# A nanobody against a prolyl 4-hydroxylase domain protein

The target is a prolyl 4-hydroxylase alpha subunit Fe(2+) 2OG dioxygenase domain-containing protein from a marine metagenome, and the binder is a 117-residue nanobody.

Target sequence: MSALKTLADNMTHKTALRNHPNAREFHEKYPLVIKKDCLGHMSNQHIKTIILKSKDEQKRKTNVKAMMTHWLMHKQESIFAEIAVQALELAEKTGPHKIDMQTSECWGALYREGDFTQKHDHWPQLWSWVYNVECCSECSPLVFPNGHSTPSIYPEEGTMILFPAWVLHSVPSQPCNHERVIVAGNIMNMQLNPV

Starting design: QVQLVESGGGLVQAGGSLRLSCAASGITLSIYRMAWYRQDPGKQRALVARILRSGSTKYDDSVKGRFTISRDNAKNTVHLQMNSLKPEDTAVYYCNAYNVLGNEQYWGQGTQVTVSS

Computed backbone of the complex, before any changes:
């Protein structure tokens, strides 16, 4: 049974097992899914423009110690909804067919020199994702300090990284004075409305 | 007002076929991810099949090869062709529409499928 199937089974009926001692064998095999060329340069510039015009809504009070928009950009900005749809579709292709999902949150962030993201996860969400809107060769990587290995993924414009929401991740302090722009989000179980 | 209306359910012998239809009004289905769910008594709804805006499909393992989800954007409908029906396929089937923009989700009233042995 692949780690993805095992993860998905736990995420649906047994979601309480995330990061618990009973799930530790599970933690050593988690997916880091990468999709390149999600949007083109023109779309990325449009997203950047929206983020640059936004106010710092979170005032660095979250784990993201950088400028952040509000949590629901996908509800009002069609280009944010478009990248959130791609993330959701990637999660649906990657995970088990039994898990039905919807977008929970979608936001933009702007990092400058010294900005960082503290180590954290997004439990009890199902999937988390980061889309690289603009970056440079000196930008800090996205780091996954979980279990035996600590993978690092350096940003590449137009690339989405999707991972289970229970996976700890961080972004070390930016060493350069360039603008690093991302869109990030979380994916949750589809809300079911019994009649 | 948005409305999803299922039809095509009923009683059928094991091995038979049914074609479920979901007609939408108040929304344009082409921009929605569409799905069929089933509900057994005392249980939560479970995904049976879904079709993305792109036309990409996914099925529960228990129905793969027997059921086919399709959409007709011109008629604003989605369908579930149910072949080789088994008694365990007996459930209420619901049509579902989801769009990330606006975080919109809609459900139909459901249609009963009963498969006799």
């Amino acid at each position: 049974m692949s780690a993805l199937k095992t993860l998905a089974d736990n995420m649906t009926h047994k979601t309480a097992l995330r990061n618990h001692p009973n799930a530790r064998e599970f933690h050593e095999k988690y997916p880091l899914v990468i999709k390149k060329d999600c949007l083109g340069h023109m779309s990325n510039q449009h997203i950047k423009t929206i983020i640059l015009k936004s106010k710092d809504e979170q005032k660095r009070k979250t784990n993201v110690k950088a400028m952040m928009t509000h949590w629901l950009m996908h509800k009002q900005e069609s280009i944010f909804a478009e990248i959130a749809v791609q993330a959701l579709e990637l999660a649906e292709k990657t995970g088990p067919h039994k898990i039905d999902m919807q977008t929970s949150e979608c936001w933009g962030a702007l990092y400058r020199e010294g900005d960082f993201t503290q180590k954290h996860d997004h439990w009890p969400q199902l999937w988390s994702w980061v889309y690289n809107v603009e970056c440079c060769s000196e930008c800090s990587p996205l780091v996954f300090p979980n279990g035996h290995s600590t993978p690092s993924i350096y940003p590449e414009e137009g690339t989405m990284i999707l991972f289970p929401a229970w996976v700890l991740h961080s972004v070390p302090s930016q060493p350069c004075n360039h603008e690093r722009v991302i869109v990030a989000g979380n994916i949750m179980n589809m809300q079911l409305n019994p009649v | 007002q948005v409305q999803l209306v299922e039809s095509g359910g009923g009683l059928v012998q094991a091995g038979g076929s049914l074609r479920l239809s979901c007609a939408a009004s108040g929304i344009t289905l082409s921009i929605y991810r569409m799905a069929w769910y089933r509900q057994d008594p005392g249980k939560q709804r479970a995904l049976v099949a879904r079709i993305l805006r792109s036309g990409s499909t996914k099925y529960d393992d228990s129905v793969k090869g027997r059921f086919t989800i399709s959409r007709d954007n011109a008629k604003n409908t989605v369908h579930l062709q149910m072949n080789s029906l088994k008694p365990e396929d007996t459930a209420v089937y619901y049509c579902n529409a989801y769009n990330v923009l606006g975080n919109e989700q809609y459900w139909g009233q459901g249609t009963q499928v009963t498969v006799s042995s």

Residues are numbered sequentially along each chain, without an antibody scheme. All structures are computed, and each effect on binding is judged from the modelled interface rather than measured.

In the starting design, the nanobody's CDR3 loop lays Tyr98, Val100 and Leu101 across a largely helical target surface that includes Ala81, Val85 and Leu88. Binder Arg33 and Arg50 form salt bridges with target Asp100 and Glu92, respectively. From the framework, Tyr37 and Leu47 meet target Asp100, and Trp107 rests on target Leu192. Each trial makes a substitution in the template, the best design so far, and is compared with it.

## Trial 1: N99H

N99H is predicted to impair binding. Binder Asn99, in CDR3, has no consistent target contact, yet with histidine the nanobody cannot be placed reliably. The ring may disturb the loop's shape, though the contacts offer no explanation.

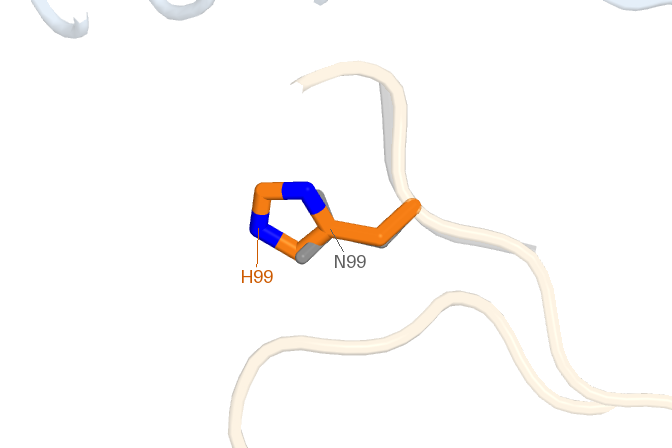
N99H, with the old side chain gray and the new one orange; target residues, blue in close-ups, are too distant to appear here. The close-ups each come from a single predicted structure, whose polar contacts are dashed; some don't hold up in repeat predictions, and the text doesn't count them.

## Trial 2: G102S

The calculation disfavors G102S. Gly102 of CDR3 only grazes target His74 and Lys75, and the serine variant has no dependable pose. Glycine allows backbone conformations that are costly for other residues, and the loop may need one here.

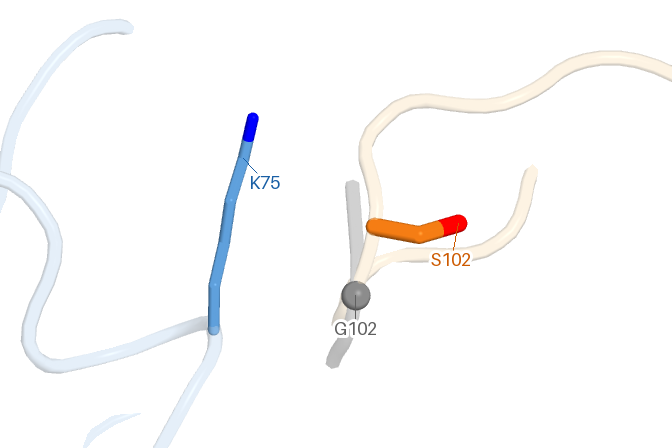
G102S beside target Lys75.

## Trial 3: L101D

L101D is predicted to destabilize the complex. Leu101 of CDR3 lies against target Ala81, whose methyl group offers nothing to offset the desolvation of a carboxylate. That mismatch is a plausible cause, but the variant's placement is too uncertain to confirm it.

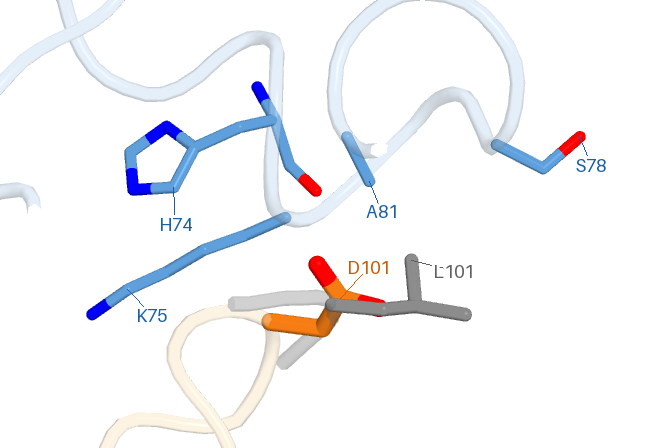
L101D with target His74, Lys75, Ser78 and Ala81.

## Trial 4: N96F

Binding is predicted to suffer with N96F. Asn96, at the base of CDR3, makes marginal contact with target Met190. Phenylalanine often pairs well with methionine, but no trustworthy arrangement emerges, perhaps because the ring lacks room. The starting design remains the template.

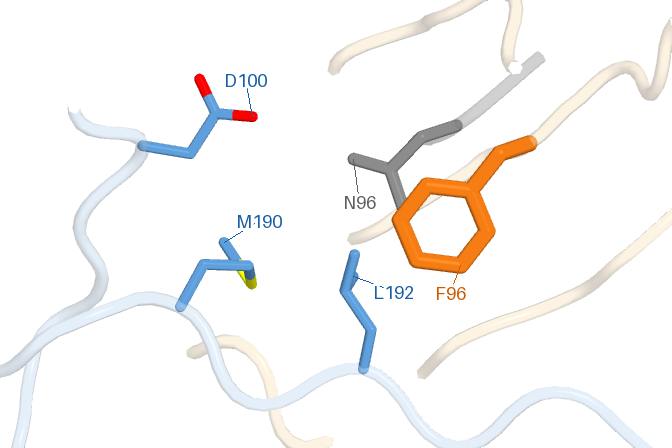
N96F with target Asp100, Met190 and Leu192.

## Trial 5: L29D

L29D is predicted to improve binding greatly. Neither leucine nor aspartate at this CDR1 position holds a lasting contact with the target, so the effect appears indirect. Binder Tyr32 now settles against target Val85 and Leu88, and binder Arg33 against target Met190, while framework Tyr37 and Leu47 release target Asp100. A side chain that prefers water may rearrange CDR1 and present its neighbors better. L29D is carried forward in the template.

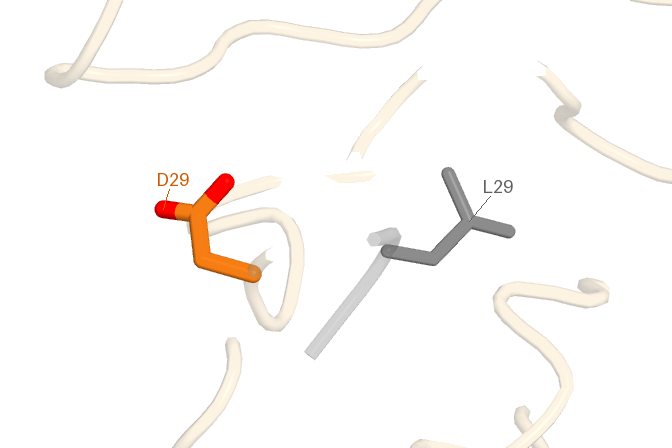
L29D, with the old binder laid onto the new pose and no target residue near enough to draw.

## Trial 6: N103L

N103L is strongly disfavored by the calculation. In the template, Asn103 of CDR3 lies against target His74 and Lys75 and hydrogen-bonds to the histidine. Leucine contacts target His74 and Thr103 but cannot supply that bond. Binder Val100 also loses target His74 and Ala81, and binder Leu101 loses target Gln76. New polar links from binder Gly102 and Glu104 to target Lys75 apparently fail to repay the loosened packing.

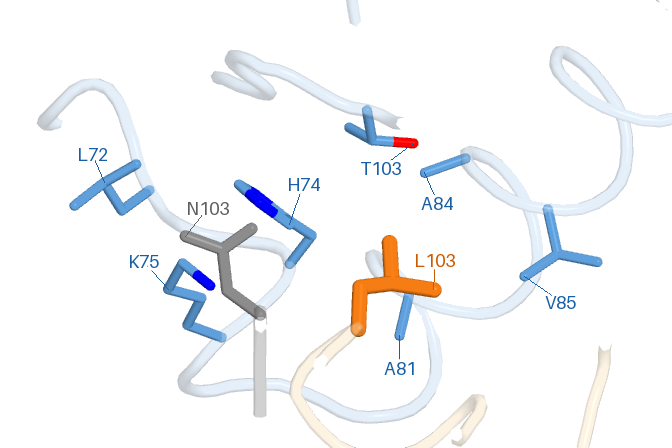
N103L amid target residues including His74, Lys75, Ala81 and Thr103.

## Trial 7: R53N

Predicted binding is essentially unchanged by R53N. Arg53 of CDR2 forms salt bridges with target Glu82 and Glu89 and leans on Val85, whereas the shorter asparagine merely brushes Val85 and Glu89. These ion pairs may earn little more than they cost in desolvation. The template keeps arginine.

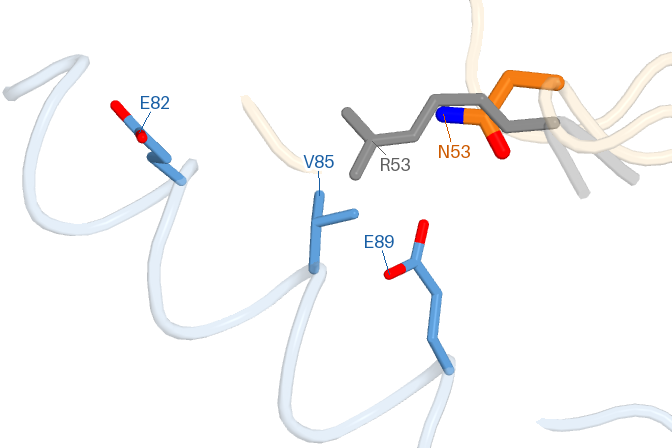
R53N facing target Glu82, Val85 and Glu89.

## Trial 8: R33I

R33I is predicted to destabilize the complex severely. Isoleucine preserves this CDR1 position's contact with target Met190 but forfeits the salt bridge to target Asp100. The links from binder Arg53 to target Glu82 and, by hydrogen bond, from binder Asn103 to target His74 also disappear. Nonpolar contact alone seems insufficient here, and the contrast with R53N suggests that salt bridges differ widely in value.

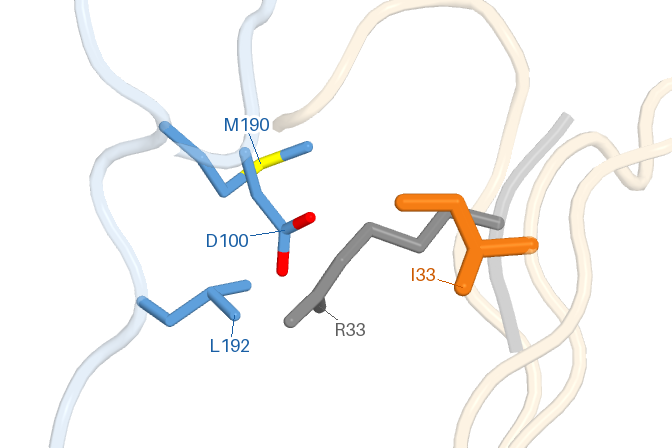
R33I with target Asp100, Met190 and Leu192.

## Trial 9: Y32W

The calculation heavily disfavors Y32W. Tryptophan keeps the CDR1 tyrosine's contacts with target Val85 and Leu88 and extends to Glu89. Elsewhere, however, binder Tyr37 parts from target Leu192, and binder Asn103 from target His74. The larger ring may gain local contact at the expense of the overall fit.

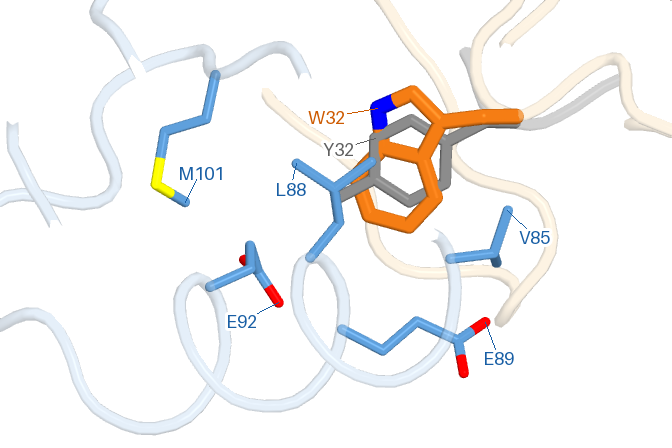
Y32W with target Val85, Leu88, Glu89, Glu92 and Met101.

## Trial 10: L52H

L52H is predicted to impair binding. Leu52 of CDR2 rests on target Glu92, and histidine retains that contact while adding a hydrogen bond. Binder Arg50, though, loses its salt bridge to the same glutamate, so the new bond probably displaces a more useful interaction.

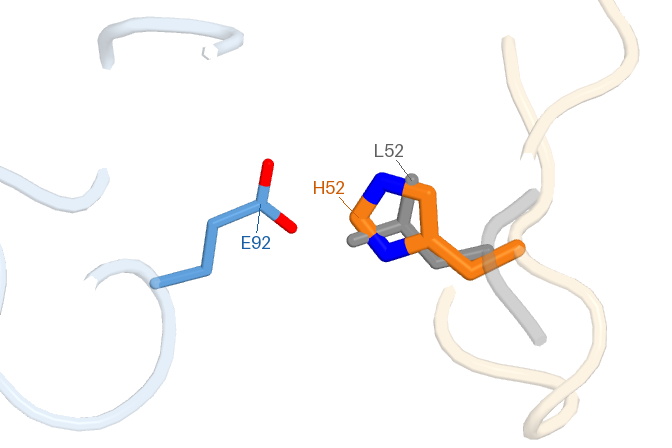
L52H beside target Glu92.

## Trial 11: N103D

N103D is predicted to stabilize the complex. Aspartate, close to asparagine in shape, stays against target His74 and Lys75, although the hydrogen bond to His74 is lost. Its charge may suit the nearby lysine, but no salt bridge appears. The new hydrogen bonds lie elsewhere: binder Ser56 to target Glu92, the binder Thr57 backbone to target Lys98, and binder Gln105 to the target Asn193 backbone. The template now carries L29D/N103D.

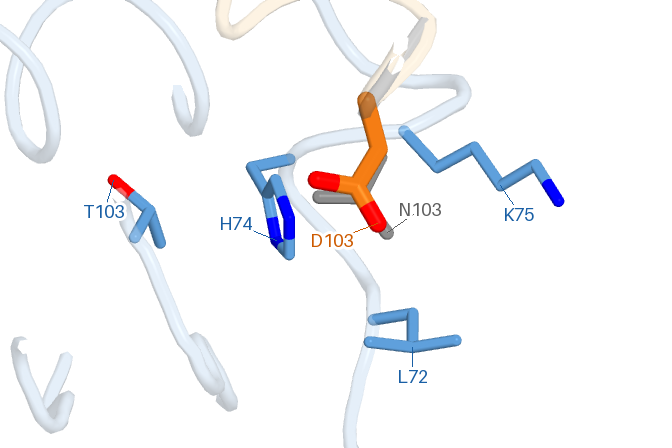
N103D with target Leu72, His74, Lys75 and Thr103.

## Trial 12: L101D

On this template, L101D is predicted to impair binding sharply. Binder Leu101 spans target Gln76, Ser78 and Ala81; aspartate keeps Ala81 and hydrogen-bonds to Ser78, but leaves Gln76. The backbone hydrogen bond between binder Gly102 and target Lys75 breaks, as do the recently gained bonds of binder Thr57 and Gln105. These losses seem to outweigh both the new bond and an added contact between binder Tyr32 and target Glu89.

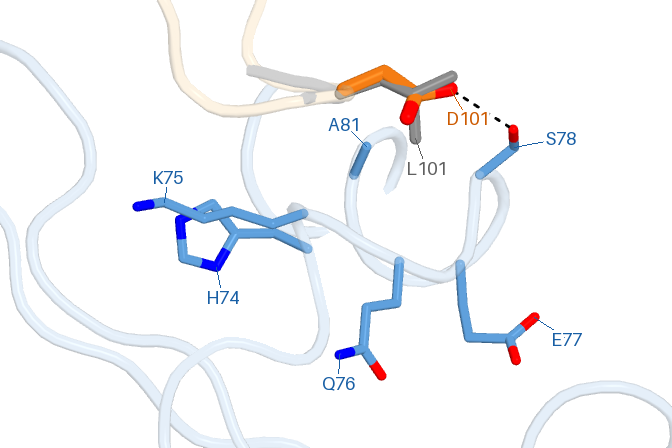
L101D with target His74 through Ser78, and Ala81.

## Trial 13: L101S

A large loss of stability is predicted for L101S. Serine only skims target His74, Lys75 and Ala81. Binder Glu104 gains a salt bridge to target Lys75, but binder Thr57 and Gly102 lose their backbone hydrogen bonds, and binder Asp103 leaves target His74. Since serine is neutral, charge alone is unlikely to explain this position's sensitivity.

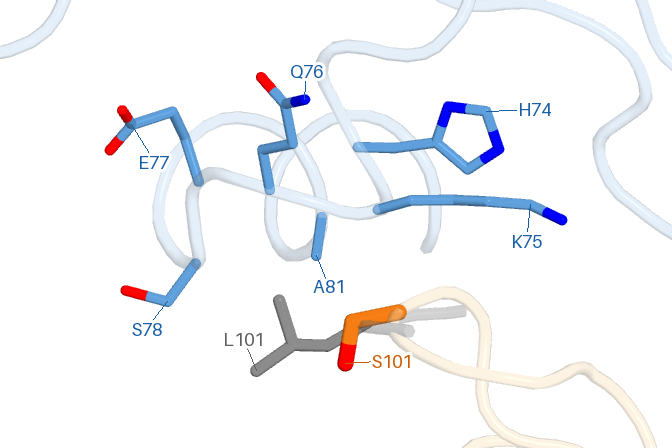
L101S near target residues including His74, Lys75 and Ala81.

## Trial 14: L101F

L101F is markedly disfavored by the calculation. Phenylalanine meets target Lys75 and Ala81, giving up leucine's contacts with Gln76 and Ser78, and the nanobody moves on the target. Binder Tyr98 loses its hydrogen bond to the target Thr103 backbone, binder Thr57 its bond to target Lys98, and binder Val100 its contact with target His74. Shape appears to matter as well as hydrophobicity.

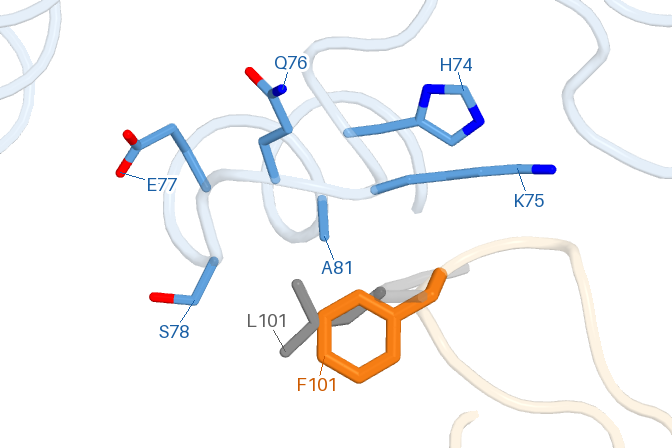
L101F near target residues including Lys75, Gln76, Ser78 and Ala81.

## Trial 15: L101A

L101A is predicted to destabilize the complex substantially. In place of leucine's packing, alanine makes only glancing contact with target His74, Lys75 and Ala81. Binder Gly102 and Gln105 lose their hydrogen bonds to target Lys75 and Asn193, and binder Asp103 separates from target His74. Together, the variants suggest that leucine's size and branched, nonpolar shape help seat CDR3. The template retains it.

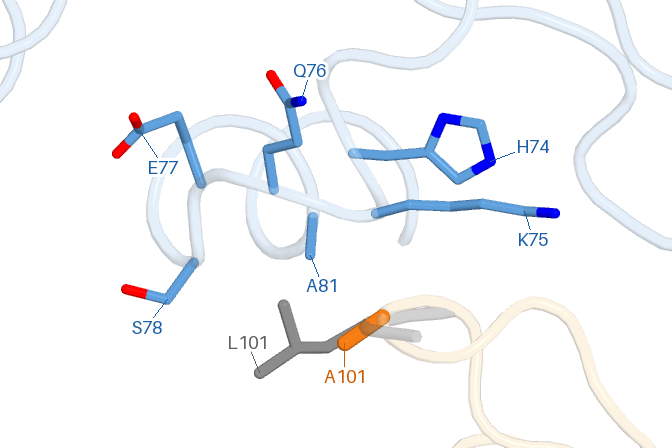
L101A alongside target His74 through Ser78, and Ala81.

## The final design: L29D/N103D

The best design overall carries L29D/N103D. Its interface is modelled with confidence, and it is predicted to bind far better than the starting design.

Final sequence: QVQLVESGGGLVQAGGSLRLSCAASGITDSIYRMAWYRQDPGKQRALVARILRSGSTKYDDSVKGRFTISRDNAKNTVHLQMNSLKPEDTAVYYCNAYNVLGDEQYWGQGTQVTVSS

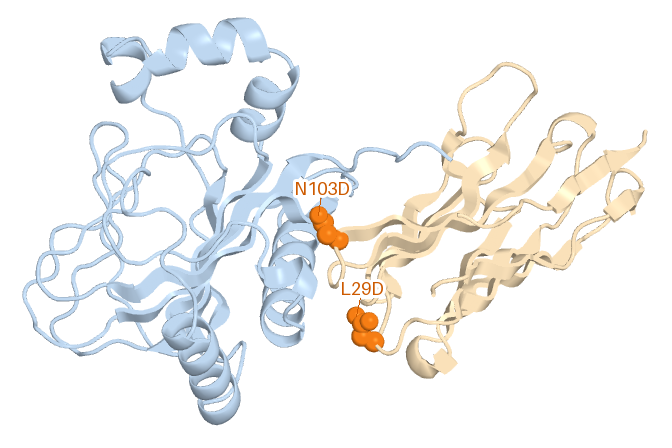
The final complex, with the target pale blue, the binder pale orange and the L29D/N103D side chains as orange spheres.

## What the target wants from a binder

The predictions favor closely fitted packing on the target's helical face, supplied by binder Tyr32, Val100 and Leu101. Leucine is preferred at 101 over the smaller, charged and aromatic alternatives tried, and tyrosine over tryptophan at 32. Beside target His74 and Lys75, glycine suits binder position 102 and aspartate suits 103. Aspartate is also favored at binder position 29, apparently through its influence on CDR1.

Target Glu92 and Asp100 call for positive partners, provided by binder Arg33, Arg50 and Lys58, whereas the charge of Arg53 appears dispensable. Binder Tyr98, Gln105 and Trp107 add packing and hydrogen bonds to the target backbone, though no trial tests them directly.

The predictions argue against removing Arg33, placing histidine at 52 or leucine at 103, and enlarging Asn96, Asn99 or Gly102 in the binder. A new local contact is favored only so far as it does not cost more elsewhere in the interface.